# Swapping side chains on a minibinder for a DSBA-like thioredoxin domain

The surface in question, on a DSBA-like thioredoxin domain-containing protein, consisted of an exposed strand, the loops around it and parts of several helices. A 66-residue minibinder lay across it.

Target sequence: MSPLKVEFFHDVVCGWCFVLAPRLKQLQDELNLDVQHRSFILQTSREAMVERFGSMPKAKETILSHWLSCSRAEDVKRINIEAMRQQDFEYPTGLLAGLACQTAKALGGNEGHERMFDRLQEAHLVQARNIGDRATVLAVAAEADFDPLAFATAFDQQAPQMLEEELAQGRRLGISSVPSLVIDGRYLVPGALSLEQLRQTFIQVRANQKQAQGATQ

Starting binder: MSELLNKLIASAFFIPLDEIDIPKNLEEYILDKIYKKAKEKLSEEDAEEIMEEAEEYIEERFFFGQ

Here is the predicted structure of the unmutated complex.
């Protein structure tokens, strides 16, 4: 049976993406999934944050109240709301982290993207580090075993165009929220389903493939 | 009821791209699917009760996914 293609659209700052990612990783091994990582950026600028939330302090307050819901749904508790609440820096957009994920993809392919995404989420949601700060993002990349010089070079020179292209891909597919899964290029699953709900979803897709074997699409 | 809601959620979150346009308000679309399926299996009163739980669950997911 060939691997089932799954495109996982995510933003590093997204708490529900952090909840979903371990569930998807477990099912990847269990169900022979080919998970392809795709960047999405919820808010692209400080100005967008202010427009949506009213002010940067209000943005942080609102987002941390959402982290509480994410923490309640986590299968293993890792999110550290109070560590982030105590930080003095403005709550970051996912823009620099998205550029870092594209840099990691340029250097190490899909596995590189996944590794960078996971480490940046830990830095943001668990360690309360400022992933809106370039030096911090580059430090996390070094901790994730990317060569610092190669990473900084690609981050500045390659990543912007790569990110623009990947965001355009998401727009063409109609992706408007994260986390989102596109399965077999045919099915959209928005939101962070439970482990068992996800399992049954993938089983249903494989059943649908079997029923459609005689049809041209 | 909780077991039924879980199945309704999984069904509603499964959106075939080639059979429908992706709705701009995914929360409303998903809630409508849950309600329609609930009414197939339950009385109107029981379906409305399940929808209170479903609305709370869905509102957290879509509001918090940004």
């Amino acid at each position: 049976m060939s691997p089932l293609k799954v495109e996982f659209f995510h933003d590093v700052v997204c708490g529900w993406c952090f909840v979903l990612a371990p569930r998807l990783k477990q099912l990847q091994d269990e169900l022979n999934l080919d998970v392809q990582h795709r960047s999405f950026i919820l808010q692209t600028s400080r100005e967008a944050m202010v427009e949506r939330f009213g002010s940067m302090p209000k943005a942080k307050e609102t987002i941390l109240s959402h982290w509480l819901s994410c923490s309640r749904a986590e299968d293993v508790k890792r999110i550290n709301i109070e560590a982030m609440r105590q930080q003095d820096f403005e709550y970051p957009t996912g823009l620099l982290a998205g550029l870092a994920c594209q840099t990691a993809k340029a250097l190490g392919g899909n596995e590189g993207h996944e590794r960078m995404f996971d480490r940046l989420q830990e830095a943001h949601l668990v360690q309360a580090r400022n992933i809106g700060d370039r030096a911090t993002v580059l430090a996390v990349a070094a901790e994730a075993d990317f060569d610092p010089l190669a990473f900084a070079t690609a981050f500045d020179q390659q990543a912007p165009q790569m990110l623009e292209e990947e965001l355009a891909q998401g727009r063409r597919l109609g992706i408007s929220s994260v986390p989102s899964l596109v399965i077999d290029g045919r099915y959209l699953v928005p939101g962070a389903l439970s482990l068992e709900q996800l399992r049954q979803t993938f089983i249903q897709v494989r059943a649908n493939q079997k029923q459609a074997q005689g049809a041209t699409q | 009821m909780s077991e039924l809601l879980n199945k309704l959620i999984a069904s509603a979150f499964f959106i075939p791209l080639d059979e429908i346009d992706i709705p701009k308000n995914l929360e409303e679309y998903i809630l409508d699917k849950i309600y329609k399926k609930a009414k197939e299996k339950l009385s109107e009163e029981d379906a409305e009760e399940i929808m209170e739980e479903a609305e709370e669950y869905i509102e957290e997911r879509f509001f918090f996914g940004q």

The binder's loop at residues 14 to 17 ran beside the target's strand, making backbone hydrogen bonds with Arg186 and Leu188. Its first helix rested near the target's Pro190, Leu193 and Gln197, while its C-terminal end reached Trp16, Leu42 and His66. All structures and binding changes described here were predicted by computation, and none was observed in an experiment.

## G65S

With G65S in place, the binder was predicted to outbind the starting design. Gly65, in the binder's tail, had only grazed the target's Leu42, whereas serine hydrogen-bonded to the backbone of Val178. That bond plausibly helped anchor the tail, although binder Gln66 lost touch with Leu42. The swap was kept.

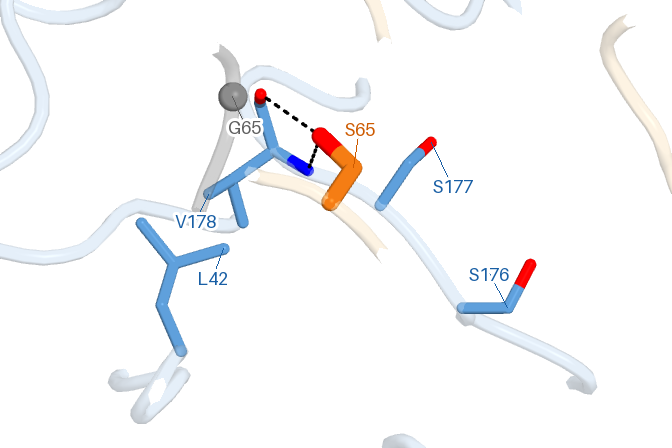
G65S near target Ser177 and Val178, with the old binder laid onto the new pose, the old side chain gray, the new one orange and the target's residues blue. Only one of the repeated predictions is pictured each time, with dashes for its possible hydrogen bonds; the discussion ignores those that don't recur across predictions.

## L17Y

Once L17Y was in the sequence, predicted affinity was higher. Tyrosine preserved leucine's backbone bond to target Arg186 and its packing along Arg186, Tyr187 and Leu188. It also reached the target's Leu173, touching it and hydrogen-bonding to its backbone. A longer, hydroxyl-tipped ring seemed well suited to bridging the strand and that loop. Tyr17 was carried forward.

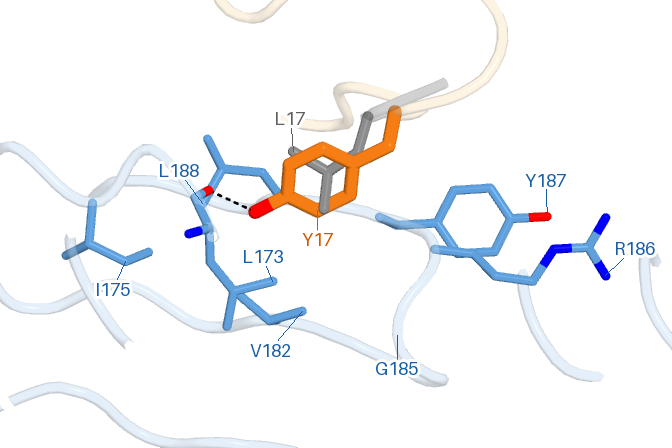
L17Y beside target Leu173, Arg186, Tyr187 and Leu188.

## F63S

Here F63S lowered predicted binding. Phe63, in the binder's tail, had made a backbone hydrogen bond to target Arg52; serine lacked it and only brushed Trp16 and Val178. Binder Phe64 also came away from the target's His66. Since serine has the same backbone groups, the ring had probably helped position the tail. Phe63 stayed.

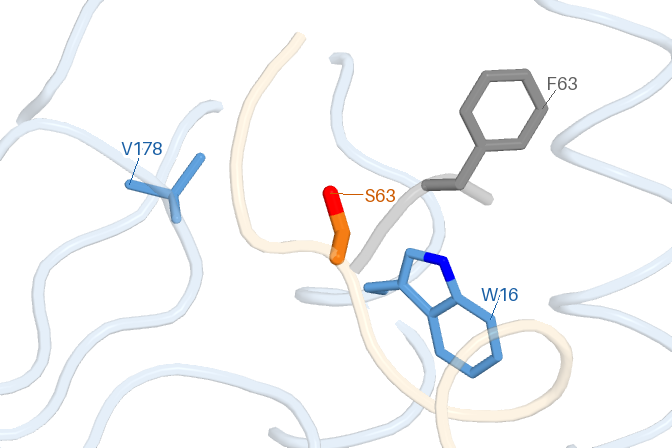
F63S near target Trp16 and Val178, with the old binder laid onto the new pose.

## Y17F + F64H

The binder with Y17F + F64H underperformed the best design so far in the model. Phe17 still lay along the target's strand but, lacking a hydroxyl, lost the bond to Leu173. Binder His64 touched the target's His66, as Phe64 had. The missing hydroxyl was an appealing explanation, though the second swap could also have contributed. Neither was kept.

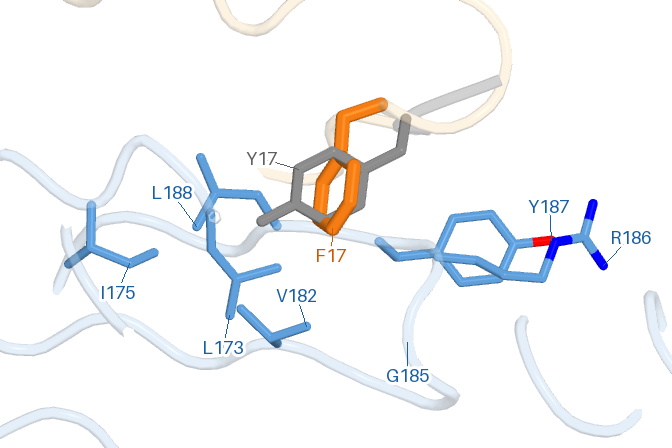
Y17F among target Leu173, Val182, Arg186 and Leu188.

## I15W + Y17D + R61Y

I15W + Y17D + R61Y was predicted to impair binding severely. The variant could not be placed reliably on the target, so its contacts were unknown. Binder Ile15 and Tyr17 had gripped the target's strand, and Arg61 had lain against Trp16. Extra bulk at 15 or a short acid at 17 might have disrupted that grip, but the effects were inseparable. All were discarded.

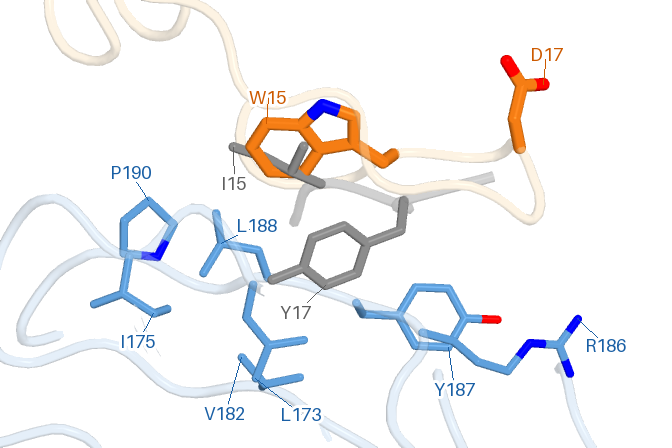
Y17D and I15W near target Leu173, Leu188 and Pro190, with the variant laid onto the earlier design's pose.

## N6D + K33R

With N6D + K33R in place, the binder appeared in the model to outbind the best design so far. In its first helix, Asp6 retained asparagine's backbone bond to target Gln197 and added side-chain hydrogen bonding and packing there. A carboxylate is a good acceptor for a glutamine amide. Position 33 had no lasting target contact with either residue, but an indirect contribution remained possible. Both swaps were kept.

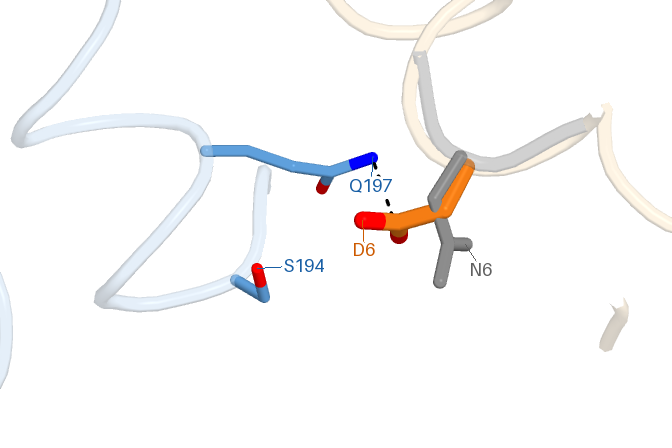
N6D beside target Ser194 and Gln197.

## F14L + F62I

Once F14L + F62I was introduced, computed affinity fell. Binder Leu14 touched the target's Tyr187, Thr201 and Val205, as phenylalanine had, and Gln204 as well. In the tail, Ile62 exchanged the ring's contacts with target Ser177 and Pro190 for Gly191. Leucine may have covered its patch less fully than a broad ring, but neither swap was isolated. Both were dropped.

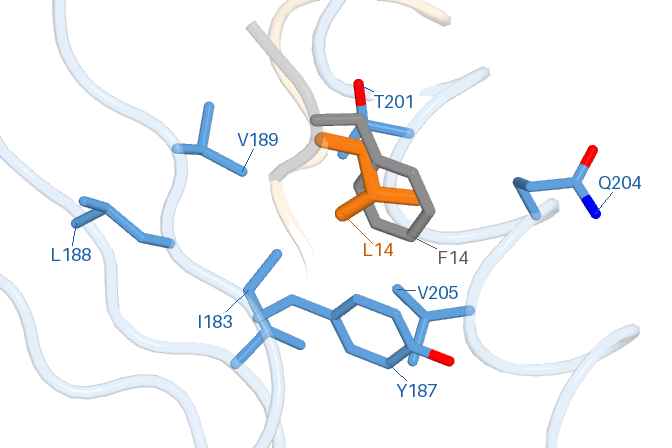
F14L against target Tyr187, Thr201, Gln204 and Val205.

## F14L + Y17F + F63E

Here F14L + Y17F + F63E reduced predicted binding. Binder Leu14 sat as in the previous variant, and Phe17 again lacked the hydrogen bond to target Leu173. Glu63 hydrogen-bonded to the target's His66 but gave up contacts with Arg52 and Thr62. The new polar contact apparently could not offset the combined losses, and the variant was set aside.

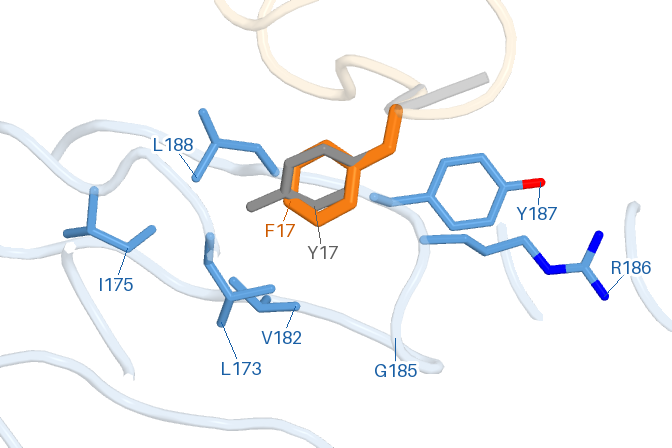
Y17F near target Leu173, Gly185, Arg186 and Leu188.

## I15Q + R61L

The binder with I15Q + R61L fell far short of the best design so far in predicted binding. Ile15 had paired its backbone with target Leu188 and nestled against Leu188 and Pro190. Glutamine lost all of this and only skimmed Arg186 and Tyr187. Binder Leu61 still reached the target's Trp16 and added Gly191. The broken strand pairing was the likelier cause, despite a new salt bridge from binder Asp18 to target Arg186. Neither swap survived.

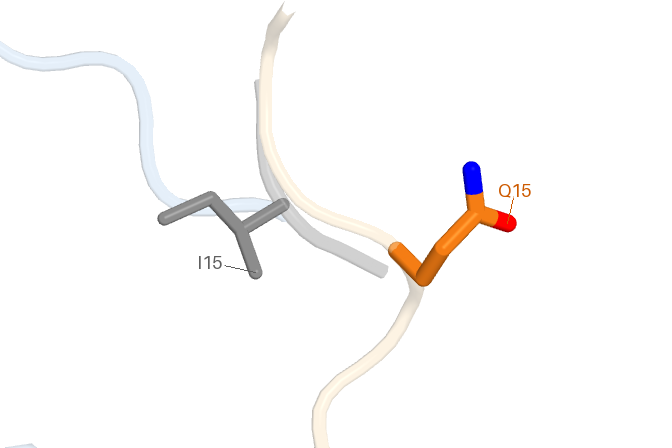
I15Q, with the old binder laid onto the new pose and no target residue close enough to draw.

## A10S + F14N + R61M

A10S + F14N + R61M sharply impaired modelled binding. Binder Ser10 hydrogen-bonded to the backbone of target Gln197, where alanine had simply rested against that residue. Asn14 kept the target's Tyr187 but lost Thr201 and Val205, and Met61 left Trp16 for Gly191 and Ala192. A small amide probably suited the largely nonpolar patch under position 14 poorly, though any of the swaps could have mattered. None was kept.

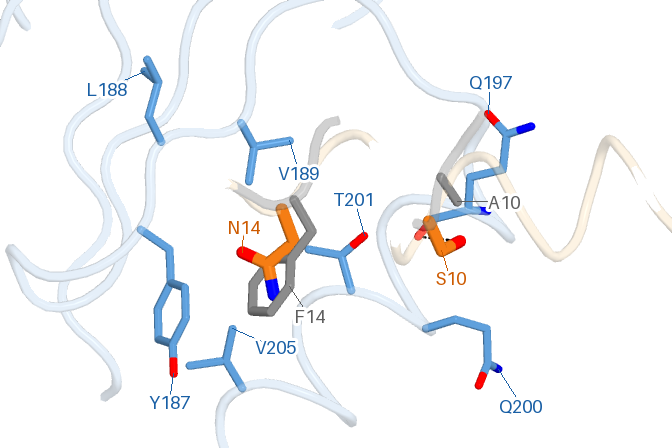
F14N and A10S near target Tyr187, Gln197, Thr201 and Val205.

## E27I

With E27I in place, the binder was predicted to underperform the best design so far. Neither residue at this position in its second helix held a contact with the target. Elsewhere, binder Phe13, Phe63 and Ser65 lost touch with target Gly191, Thr62 and Ser177, respectively. The effect was presumably indirect, and the contacts did not reveal its route. Glu27 stayed.

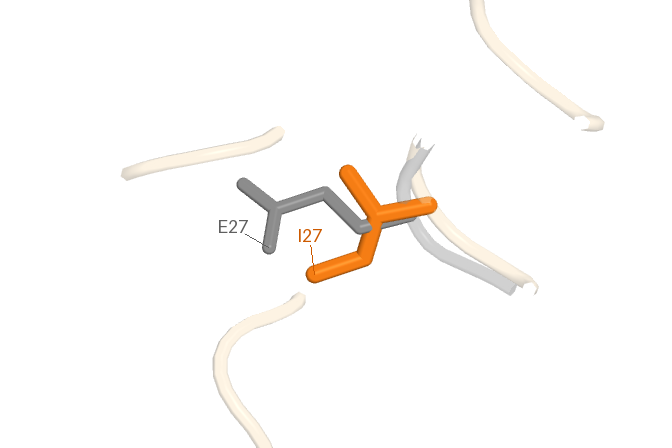
E27I, with no target residue close enough to draw.

## L26S + I30L

Once L26S + I30L was in the sequence, predicted affinity was lower. Both original residues, in the binder's second helix, had leaned on target Pro190. Leu30 still did, but Ser26 only grazed Ser176. Binder Asn25 gained hydrogen bonds to target Ser176 and Ser177, while Asp6 lost its side-chain bond to Gln197. Reduced nonpolar cover over Pro190 may have outweighed the gains. The pair was dropped.

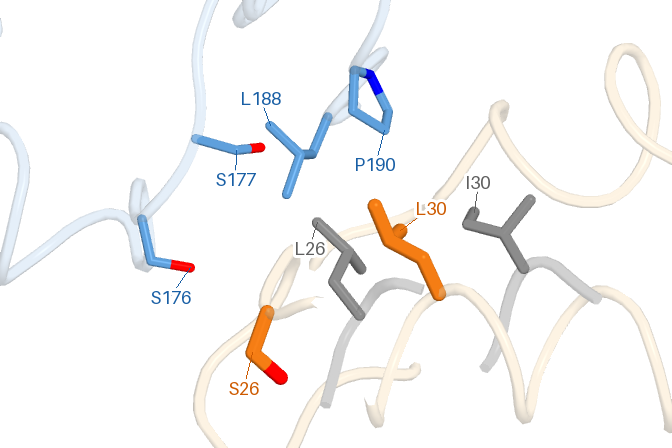
L26S and I30L near target Ser176, Ser177 and Pro190.

## I20V + I34V + E56V

Here I20V + I34V + E56V raised predicted binding. These binder positions, in a loop, the second helix and the third helix, had no persistent target contact before or after. Binder Arg61 gained a hydrogen bond to the backbone of target Ala192, while Asp6 lost its side-chain hold on Gln197. The contacts offered no clear explanation, although the binder may have settled differently. All three valines were carried forward.

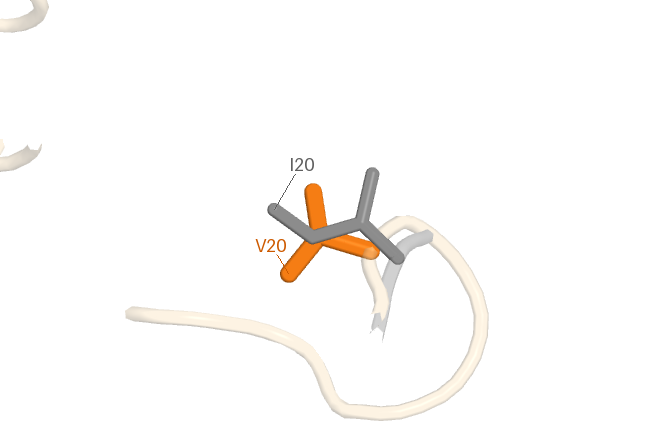
I20V, with no target residue near enough to be shown.

## I9M + A10N + I15L

The binder with I9M + A10N + I15L was computed to bind far less well than the best design so far. Met9 lost isoleucine's faint contact with target Leu193 and Gln197. Asn10 added a hydrogen bond to Gln197, while binder Asp6 lost its backbone bond there. Leu15 kept isoleucine's contacts with the target's Leu188 and Pro190. These modest changes did not explain so large a drop, and the swaps were discarded.

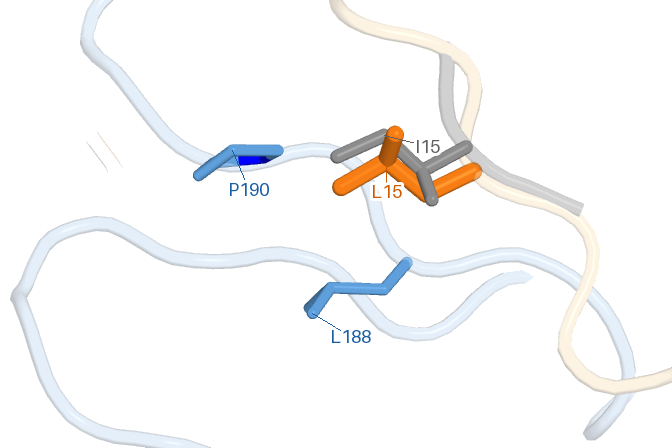
I15L against target Leu188 and Pro190.

## F13V + Q66E

F13V + Q66E made essentially no difference to predicted binding. Binder Val13 kept target Pro190 and Leu193 but lost Gly191. At the C-terminus, where glutamine had barely reached target Arg52, Glu66 formed a salt bridge with it and lay against the target's Leu42, Phe53 and Ile63. A gain and a loss may have cancelled, or both may have mattered little. Neither swap was adopted.

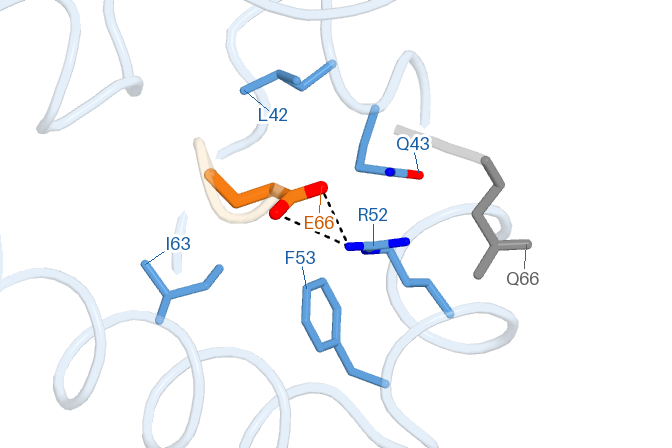
Q66E near target Leu42, Arg52, Phe53 and Ile63, with the old binder laid onto the new pose.

## F64N

With F64N in place, modelled binding fell below that of the best design so far. In that design, binder Phe64 had sat against the target's nonpolar Leu42, Phe53 and Ile63. Asparagine left them and hydrogen-bonded to the target's His66, which binder Phe63 no longer touched. The polar bond was probably a poor trade for a hydrophobic ring, so Phe64 stayed.

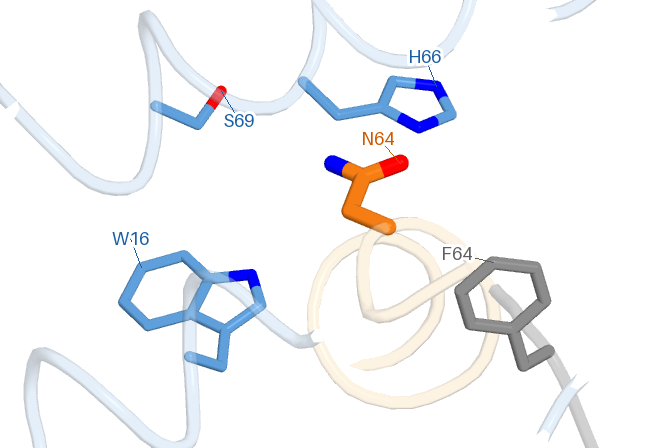
F64N near target Trp16, His66 and Ser69, with the old binder laid onto the new pose.

## F13W + I15L + E60R

Once F13W + I15L + E60R was introduced, predicted affinity was far lower. Binder Trp13 hydrogen-bonded to the backbone of target Pro190 but lost Gly191, and Leu15 again kept isoleucine's contacts. In the third helix, Arg60 lost glutamate's backbone bond to target Trp16 and its contact with Ser69. Binder Asp6 and Ala10 also lost their hold on target Gln197. Crowding at 13 or charge reversal at 60 could have been responsible, as could the changed shape at 15. None was kept.

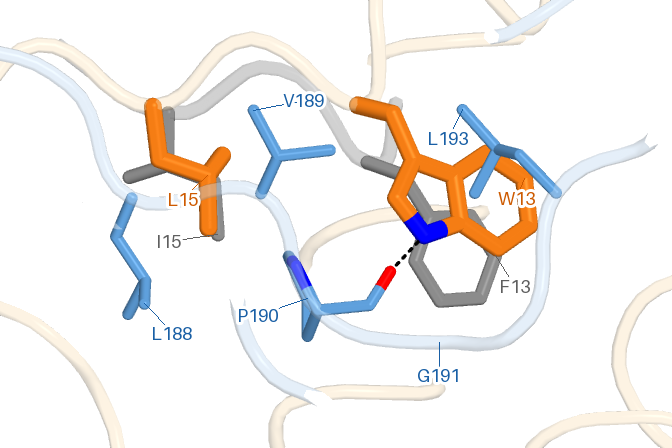
F13W and I15L near target Leu188, Pro190, Gly191 and Leu193.

## L26M + F62Q

Here L26M + F62Q increased predicted binding. Binder Met26 maintained nonpolar cover over target Pro190, while Gln62 left Ser177 and Pro190 for the target's His66. Nearby, binder Glu60 and Arg61 made backbone bonds to target Ser69 and Trp16, replacing earlier bonds, and Phe63 came against Trp16. This rearrangement may have supplied the gain, but neither swap could be credited alone. Both were kept.

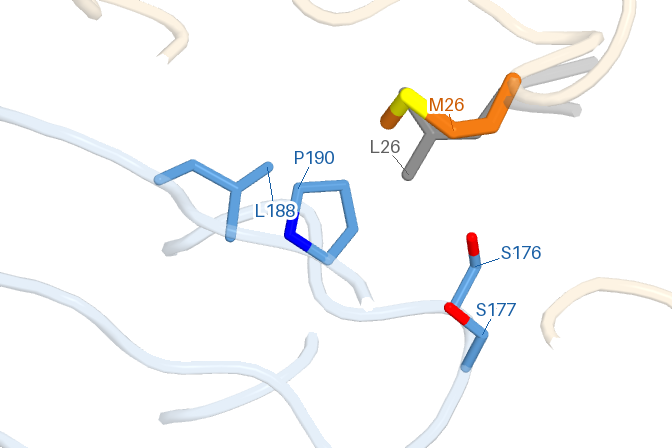
L26M near target Ser177, Leu188 and Pro190.

## The final design

The best design overall carried N6D + L17Y + I20V + L26M + K33R + I34V + E56V + F62Q + G65S. It was predicted to bind far better than the starting design, with a confidently modelled interface.

Final binder: MSELLDKLIASAFFIPYDEVDIPKNMEEYILDRVYKKAKEKLSEEDAEEIMEEAEVYIEERQFFSQ

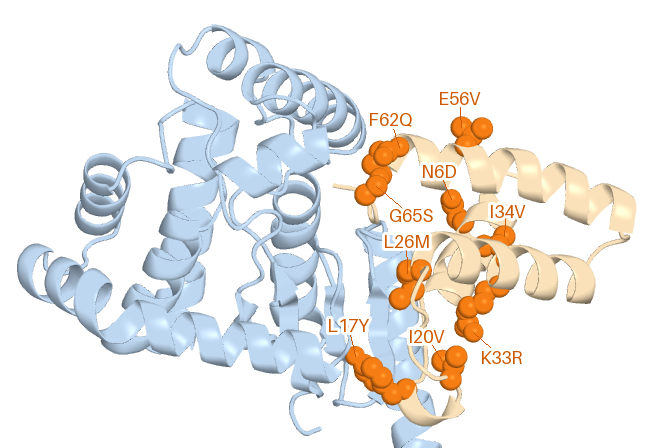
The whole final complex, with the target pale blue, the binder pale orange and the side chains that differ from the start as orange spheres.

## What this target wants from a binder

The predictions favored a loop paired with the target's strand, with binder positions 15 and 17 bonding through their backbones to Leu188 and Arg186. Tyrosine at 17 had the most direct support, as its hydroxyl reached the backbone of target Leu173. They also favored Ile15 against target Leu188 and Pro190, and Phe14 over Tyr187, Thr201 and Val205. Every variant replacing Ile15, Ala10 or Arg61 fared far worse, though always alongside other swaps.

Around that loop, the predictions favored nonpolar side chains at binder positions 13 and 26 to cover target Pro190, and Asp6 with a small Ala10 facing Gln197. In the tail they favored serine at 65 and phenylalanines at 63 and 64, and allowed glutamine at 62. The tail's partners shifted between designs, so its individual contacts were less certain.

The main thing to avoid was shrinking a hydrophobic contact residue to a small polar one at 14, 26, 63 or 64, even when a new hydrogen bond appeared. Positions away from the interface also needed care, since swaps there moved predicted binding in both directions.